Minibinder variants against the antirestriction protein ArdA

Target, ArdA from Paenibacillus flagellatus (possibly a single domain): MVEIKVYISNLAKYNDGELVGDWITLPTDSEILESFIEKILGEDDEYAIHDYEAFFSIYEFDNPYKLNELLQQLKSYDSRLIQSLFYNLSSLEDVLRVLGSGEYSCYYDMESMQDVGL

Starting binder, 93 residues: MSKKEKKRRAKAERRALIKTLFAIAEEAVEEIAAQGLSRAEKIVEIEAAMEELTERFFEFLKGFSPEIQAEYRENWEIRARIQRRRIEGKLLR

The predicted pose of the binder on its target:
């Protein structure tokens, strides 16, 4: 199972020199993520991802709702398979597409050939 | 100085400091981008840039009220990491 952490910042506060934000673990319930971001924003309307803990790069203006949705769909797959596919594809969307199509057997076969005696 | 005046001054000082931090970070991005470096070389230059950003920012910070100096020194690890992520996002994407 793949879990990541992102730090969501209130961007208006950050631009004014204040640090308003918090960490959340993804994937999570979409209503929980929405409430979390609403609490950070208060009356403001812009947020950004200012830090993360993940095996892939996450950029400041990436969409955390889309990221959460992708990770929800990846939830049932083995994390080693996900990371192996990511190493070859460099995109979570492409990883999910390949997993959904069933074409990942060639990547799994490559990994098995590296395991001498399997 | 009244509480209202202290609050206004602190807000103005924060804005000036964050503008300076952003300007130093953008200088680093422009300088590194102009060099035509490989990814590995950019990573090395980003580390050096973060050291220079810290030194220049703390020198600028000395001109501000003691309360603001303490606040920004206490939060520096967080602010520096955010700037590093922004620089990385502009140069390594």
């Amino acid at each position: 199972m793949v879990e990541i952490k992102v730090y969501i910042s209130n961007l208006a506060k950050y631009n004014d020199g204040e640090l308003v934000g918090d960490w959340i673990t993804l994937p999570t319930d979409s209503e929980i993520l929405e409430s979390f971001i609403e609490k950070i924003l208060g009356e403001d309307d812009e947020y950004a991802i200012h830090d993360y803990e993940a095996f892939f790069s996450i950029y400041e203006f990436d969409n955390p709702y889309k990221l959460n949705e992708l990770l929800q769909q990846l939830k049932s797959y083995d994390s080693r398979l996900i990371q192996s596919l990511f190493y070859n594809l460099s995109s979570l969307e492409d990883v999910l597409r390949v997993l959904g199509s069933g074409e990942y057997s060639c990547y799994y076969d490559m990994e098995s050939m590296q395991d001498v005696g399997l | 100085m009244s509480k209202k005046e202290k609050k206004r001054r602190a807000k103005a000082e924060r804005r000036a400091l964050i503008k300076t931090l952003f300007a130093i970070a953008e200088e680093a991005v422009e300088e590194i981008a102009a060099q035509g470096l490989s990814r590995a070389e950019k990573i090395v230059e980003i580390e050096a840039a973060m050291e220079e950003l810290t030194e220049r920012f703390f020198e600028f910070l000395k001109g501000f009220s003691p309360e603001i100096q303490a606040e920004y020194r206490e939060n520096w690890e967080i602010r520096a990491r955010i700037q590093r992520r922004r620089i990385e996002g502009k140069l390594l994407r």

The site on ArdA combines helical residues Y14, N15 and D16, the adjoining G17–L19 loop, strand residues Y7, H50, D51 and Y52, and a loop carrying Y59, E60 and D62. The binder meets this acidic, tyrosine-rich surface with helix 1, helix 3 and its last residue. All structures and binding outcomes here are computed, not measured. Each variant is built on and compared with the template, meaning the best design so far.

1. R93L replaces the binder's terminal arginine, which rests on target Y59 and forms a salt bridge with target D62. Predicted binding is far weaker than for the template. The variant cannot be placed reliably on the target, possibly because leucine offers no positive charge to this acidic loop.

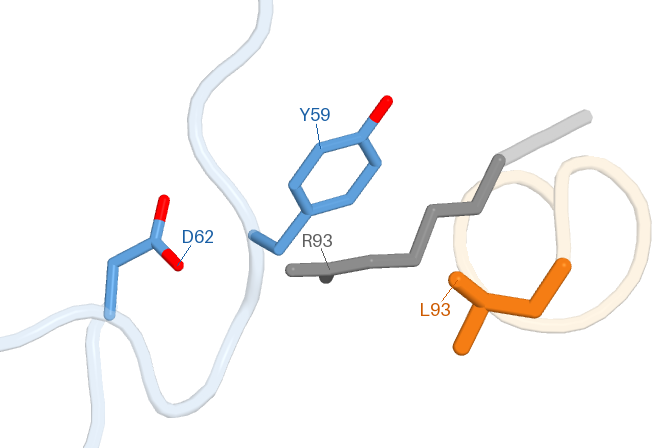
R93L beside target Y59 and D62, with the old side chain gray, the new one orange and target residues blue. Throughout, dashed lines are the polar contacts of just the one model drawn; the text follows the consensus of the predictions, so the two can differ.

2. Y72F removes the hydroxyl from a helix 3 tyrosine that hydrogen-bonds to the backbone of target G17. With this replacement, binding is expected to weaken sharply. No dependable arrangement of the complex emerges, suggesting that the hydroxyl helps position the binder in a way the ring alone cannot.

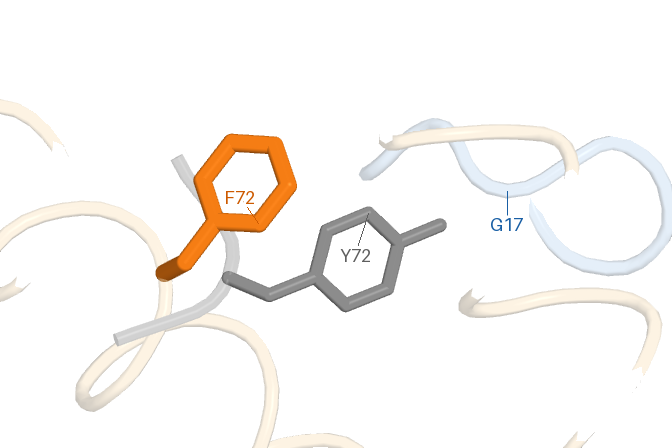
Y72F beside target G17.

3. I24M+Y72F+R73Y removes the same G17-bonding hydroxyl and changes positions in helices 1 and 3 that have no stable target contact. The combination decreases predicted affinity. None of the new side chains engages the target consistently. The missing hydrogen bond is again the likely cost, though the contacts do not explain why the drop is smaller than for Y72F alone.

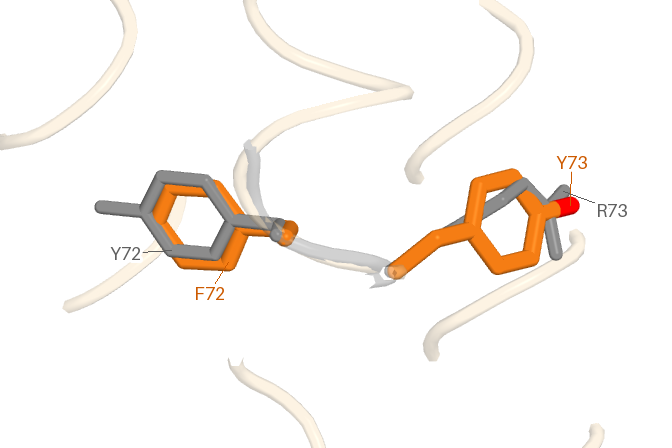
Y72F and R73Y, with the old binder laid onto the new pose and no target residue close enough to draw.

4. I78Q puts an amide in place of a helix 3 isoleucine lying against target L19. Compared with the template, it produces tighter predicted binding and becomes the new template. Q78 keeps the L19 contact and adds a hydrogen bond to target Y7, while binder R81 loses its packing against target D51 but retains the salt bridge. Glutamine probably suits this spot by offering methylenes to the leucine and a polar tip to the tyrosine.

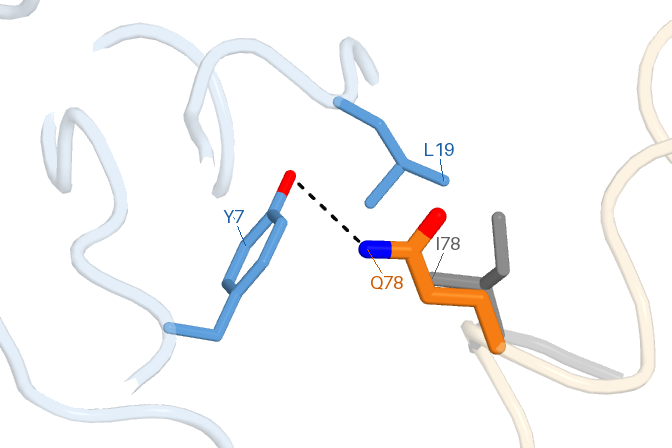
I78Q with target Y7 and L19.

5. F22M+R79Y+R85Y alters both contacting helices. In helix 1, F22 touches target Y14 and N15. In helix 3, R79 bonds to the target's G17 backbone and leans on L19, while R85 pairs with target D51 and bonds to the Y52 backbone. Modelled binding is weaker than for the template. Y79 keeps the G17 bond and Y85 bonds to the backbones of target I49, I58 and E60, but M22 only grazes its neighbours. That looser fit and the lost salt bridge may outweigh the new contacts.

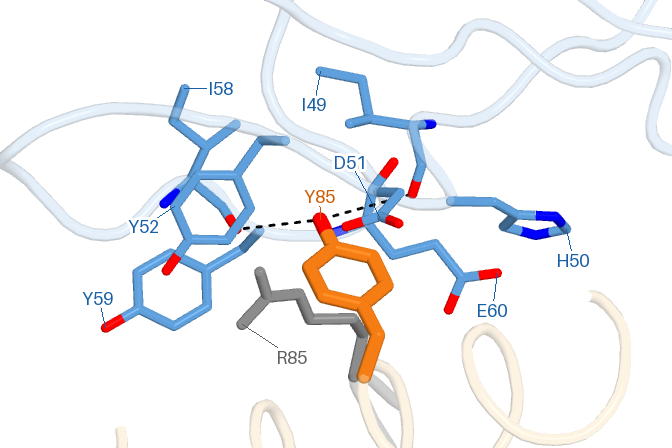
R85Y among target I49–Y52 and I58–E60.

6. A16E+R79K+R93N changes a non-contacting helix 1 alanine, the arginine on target G17 and L19, and the terminal arginine on target Y59. If these are introduced, binding is predicted to weaken greatly. K79 still touches L19 and N93 still touches Y59, but the G17 bond from position 79 disappears. Reduced positive charge may also hurt against an acidic target.

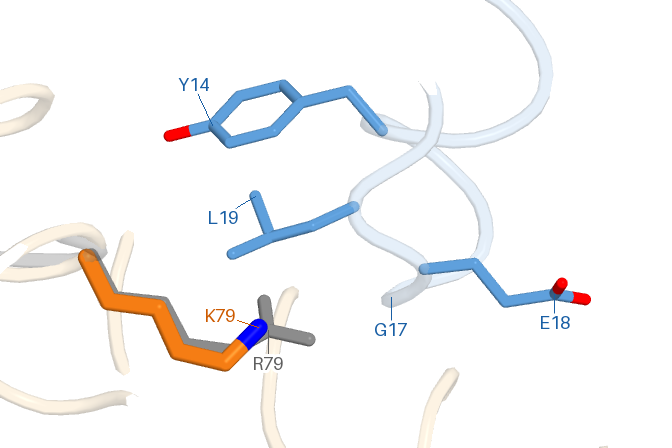
R79K with target Y14, G17, E18 and L19.

7. R79K alone exchanges the arginine on target G17 and L19 for another cation. The change lowers computed affinity. Lysine retains the L19 contact but misses the backbone bond, and renewed packing of binder R81 against target D51 does not compensate. Since charge is unchanged, the reach and geometry of the guanidinium group probably matter.

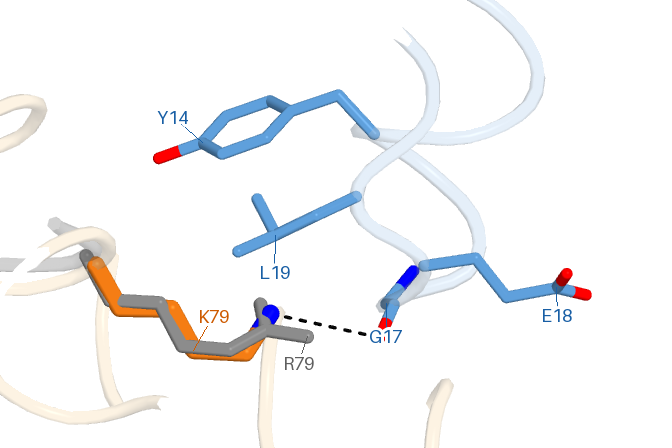
R79K near target Y14 and the G17–L19 loop.

8. I18L+R79T+R81I replaces a helix 1 isoleucine touching target Y14 and G17, the arginine bonded to G17, and the helix 3 arginine paired with target D51. Relative to the template, it gives much looser predicted binding. No reliable pose is found. Losing the arginines' polar interactions is a plausible cause, although the replacements cannot be judged separately.

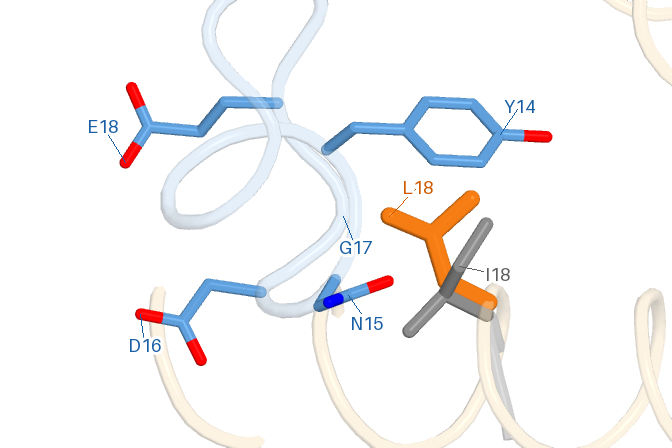
I18L near target Y14–E18, with the variant laid onto the earlier design's pose.

9. Q83R lengthens and charges a helix 3 side chain that hydrogen-bonds to target Y14. Computed binding strength falls far below the template's. The binder's placement becomes uncertain. Arginine may be too long for the space beside Y14, so an acidic target need not welcome positive charge everywhere.

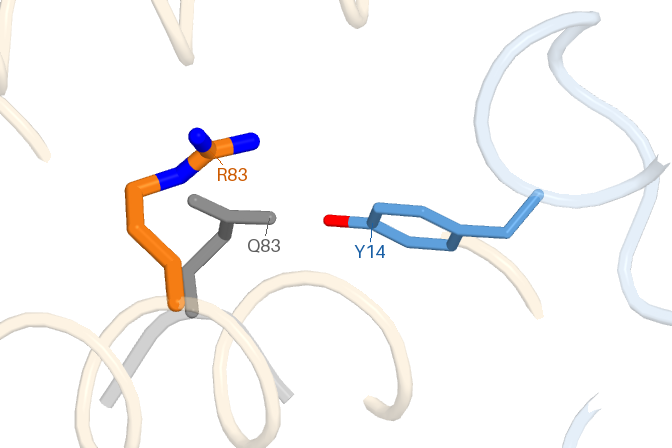
Q83R beside target Y14.

10. Q35R adds a charge at a helix 1 position with no lasting target contact. With it, binding is expected to stay about the same, and the template is kept. R35 also stays clear of the target, which probably explains the indifference.

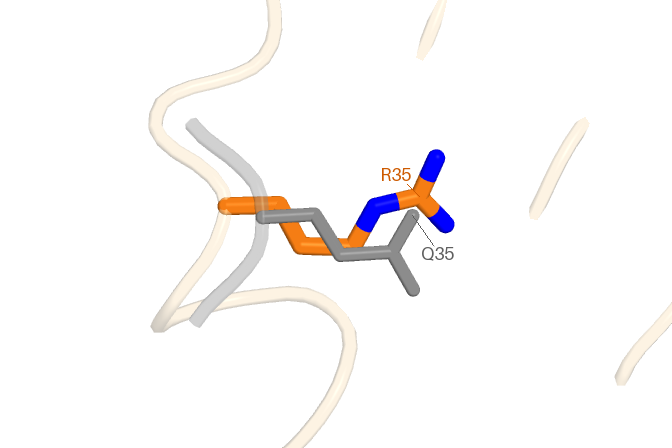
Q35R, with no target residue near enough to draw.

11. R79Q+R86K+R93N replaces the arginine on target G17 and L19, a helix 3 arginine that touches target Y14 and pairs with E60, and the arginine on target Y59. The set greatly decreases predicted affinity. K86 preserves the E60 salt bridge, but Q79 lacks the G17 bond and N93 hardly reaches Y59. As with R79K, the missing backbone bond probably contributes.

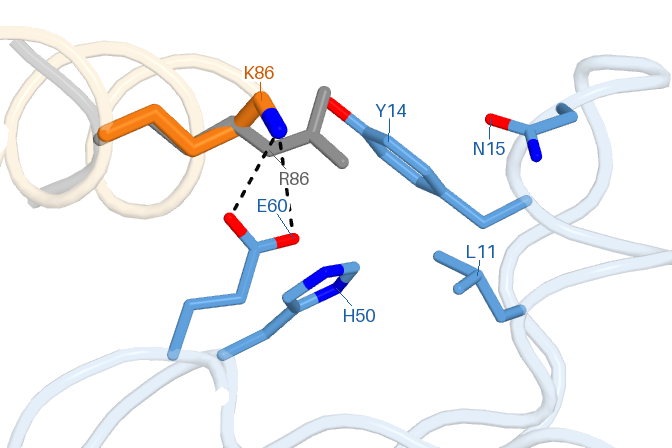
R86K with target L11, Y14, N15, H50 and E60.

12. R14D+R15K+R79M changes helix 1 residues R14, which touches target G17, and R15, which pairs with target D16, along with the G17-bonding R79. Against the template, it produces far looser modelled binding. There is no trustworthy pose to inspect. Aspartate may be repelled by target D16 and E18, and methionine cannot supply arginine's hydrogen bond.

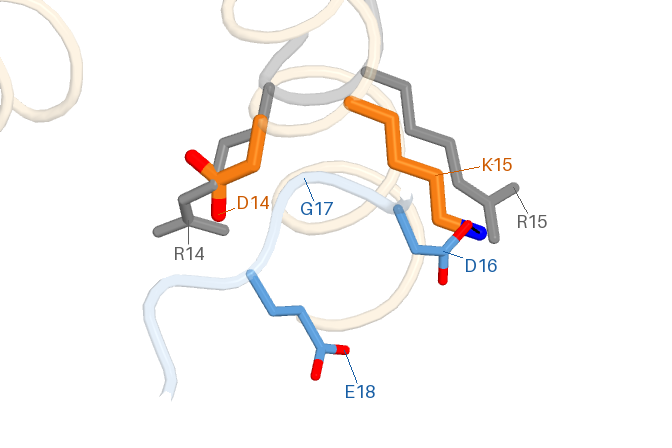
R14D and R15K near target D16, G17 and E18.

13. N75D+I82M+R85E runs along helix 3, where N75 touches target L19, I82 sits against target Y14 and H50, and R85 engages target D51 and Y52. Predicted binding is much weaker than for the template. The complex is poorly defined. Charge reversal beside D51 is a likely cause, though the other replacements may share responsibility.

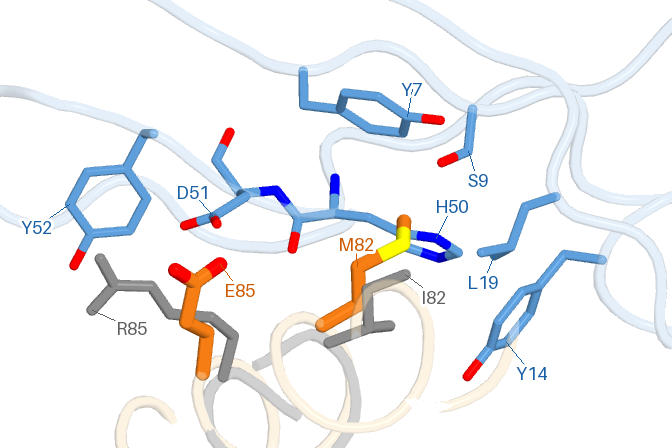
R85E and I82M near target Y14, H50, D51 and Y52, with the variant laid onto the earlier design's pose.

14. F22E+E30R+R86K replaces the phenylalanine on target Y14 and N15, a non-contacting helix 1 glutamate, and the arginine on target Y14 and E60. With these introduced, binding is predicted to improve, and the variant becomes the template. E22 and K86 both hydrogen-bond to Y14, and K86 touches target H50 while keeping the E60 salt bridge. Binder R85 gains packing against target D51, and R30 stays off the interface. Polar partners for Y14 plausibly explain the gain, but no replacement is tested alone.

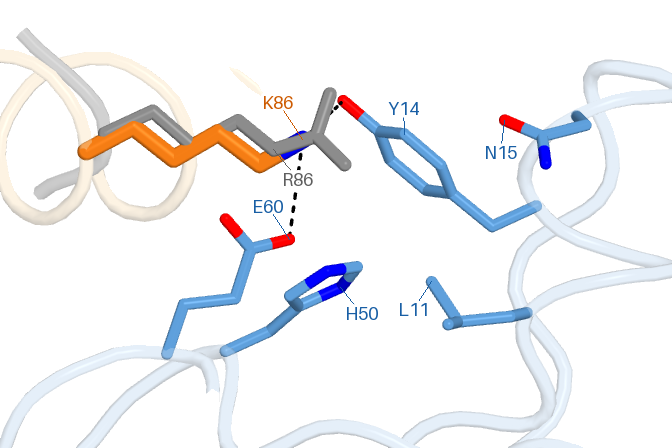
R86K among target L11, Y14, N15, H50 and E60.

15. R85H shortens the side chain that pairs with target D51 and bonds to the Y52 backbone. The change leaves predicted affinity essentially unaltered and is not carried forward. H85 bonds to the backbone of target I49 and touches H50, Y52 and Y59, while binder K86 loses its Y14 bond and H50 contact. The gains may roughly balance the losses.

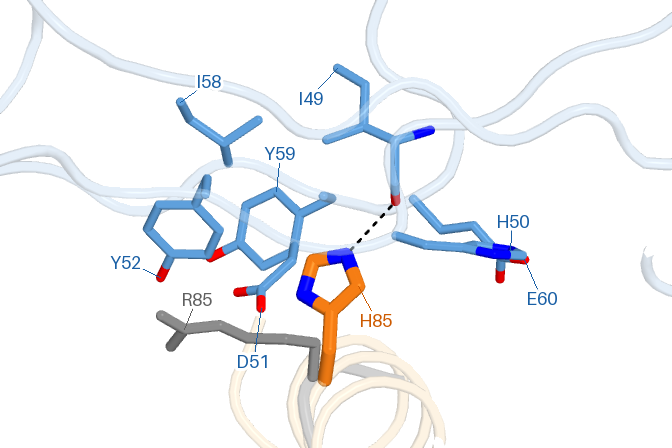
R85H among target I49–Y52 and I58–E60.

16. I18V trims the helix 1 isoleucine lying against target Y14 and G17. It produces about equivalent computed binding, so the template stays. V18 keeps those contacts and also touches target N15, suggesting that a smaller branched side chain is enough here.

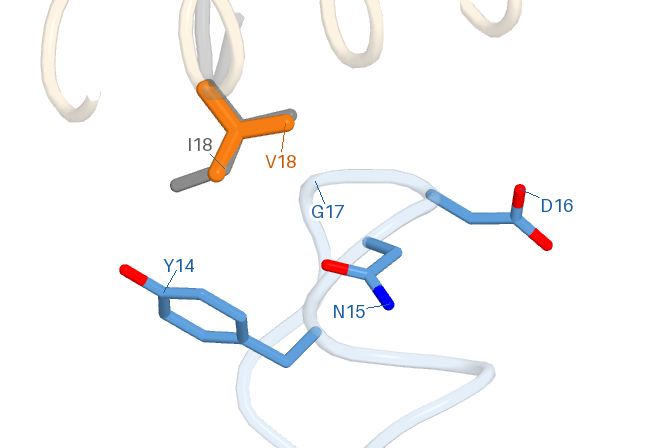
I18V with target Y14, N15, D16 and G17.

17. Q78W puts a large ring in place of the glutamine that bonds to target Y7 and touches L19. Modelled binding strength is lower than for the template. Tryptophan lies against both residues without the hydrogen bond, and binder K86 loses its bond to target Y14. Extra nonpolar surface appears to be a poor substitute for those bonds.

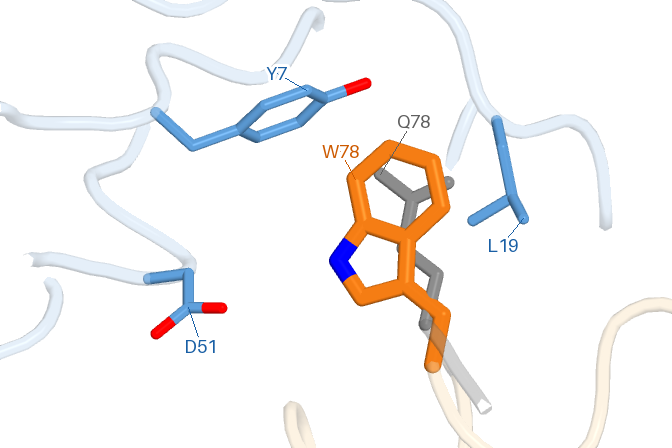
Q78W with target Y7, L19 and D51.

18. R15K+Q78M+R85V changes the binder's partners for target D16, for Y7 and L19, and for D51 and Y52, respectively. With these replacements, binding is expected to weaken. K15 keeps its salt bridge, but M78 touches Y7 and L19 without a hydrogen bond, and V85 merely rests against target H50 and Y52. Binder K86 also loses its Y14 bond and H50 contact. The combined loss of polar interactions probably accounts for the decline.

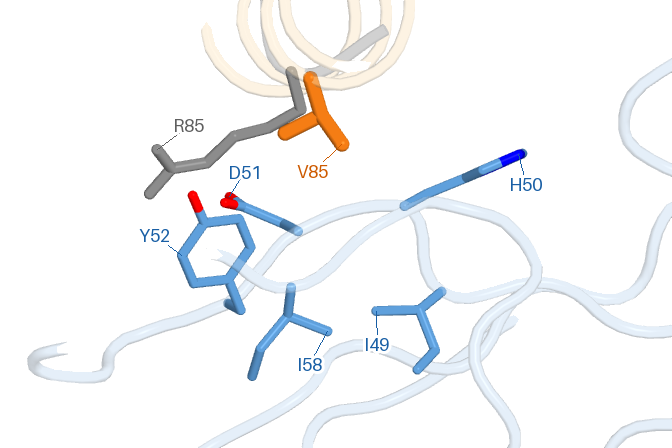
R85V with target I49–Y52 and I58.

The best design overall is variant 14, which carries F22E+E30R+I78Q+R86K relative to the start. It is predicted to bind far better than the starting binder, and its interface is modelled with confidence.

Final binder: MSKKEKKRRAKAERRALIKTLEAIAEEAVREIAAQGLSRAEKIVEIEAAMEELTERFFEFLKGFSPEIQAEYRENWEQRARIQRRKIEGKLLR

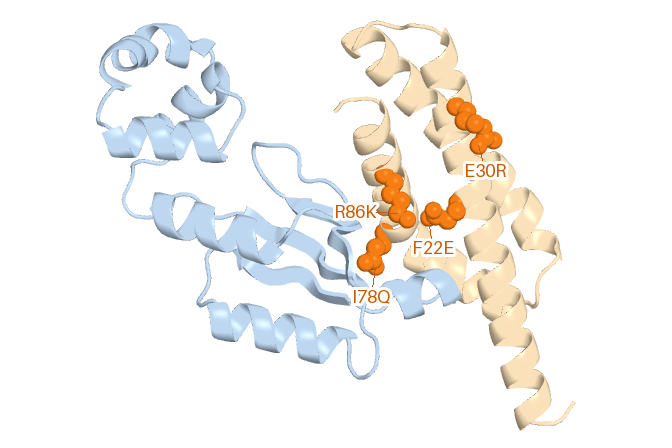
The whole final complex, with the target pale blue, the binder pale orange and side chains that differ from the start as orange spheres.

The predictions favor a binder that meets ArdA's tyrosines and exposed backbone with well-placed hydrogen bonds. Binder Y72 and R79 hold the backbone of target G17, and Q78 bonds to target Y7 while covering L19, outperforming isoleucine and tryptophan. Around target Y14, the favored arrangement combines the binder's polar E22, Q83 and K86 with nonpolar I82 and either isoleucine or valine at position 18.

They also favor cations facing the target's acids: binder position 15 at D16, 81 and 85 at D51, and 86 at E60, although histidine is tolerated at 85. Binder R93 is best retained, even though its D62 salt bridge does not persist in later templates. Changes to avoid are removing the hydrogen-bonding groups at binder positions 72, 78 and 79, treating lysine as equivalent to arginine at 79, and placing arginine at 83. Acidic residues at 14, 75 and 85 also look unfavorable, though that evidence comes only from combined replacements.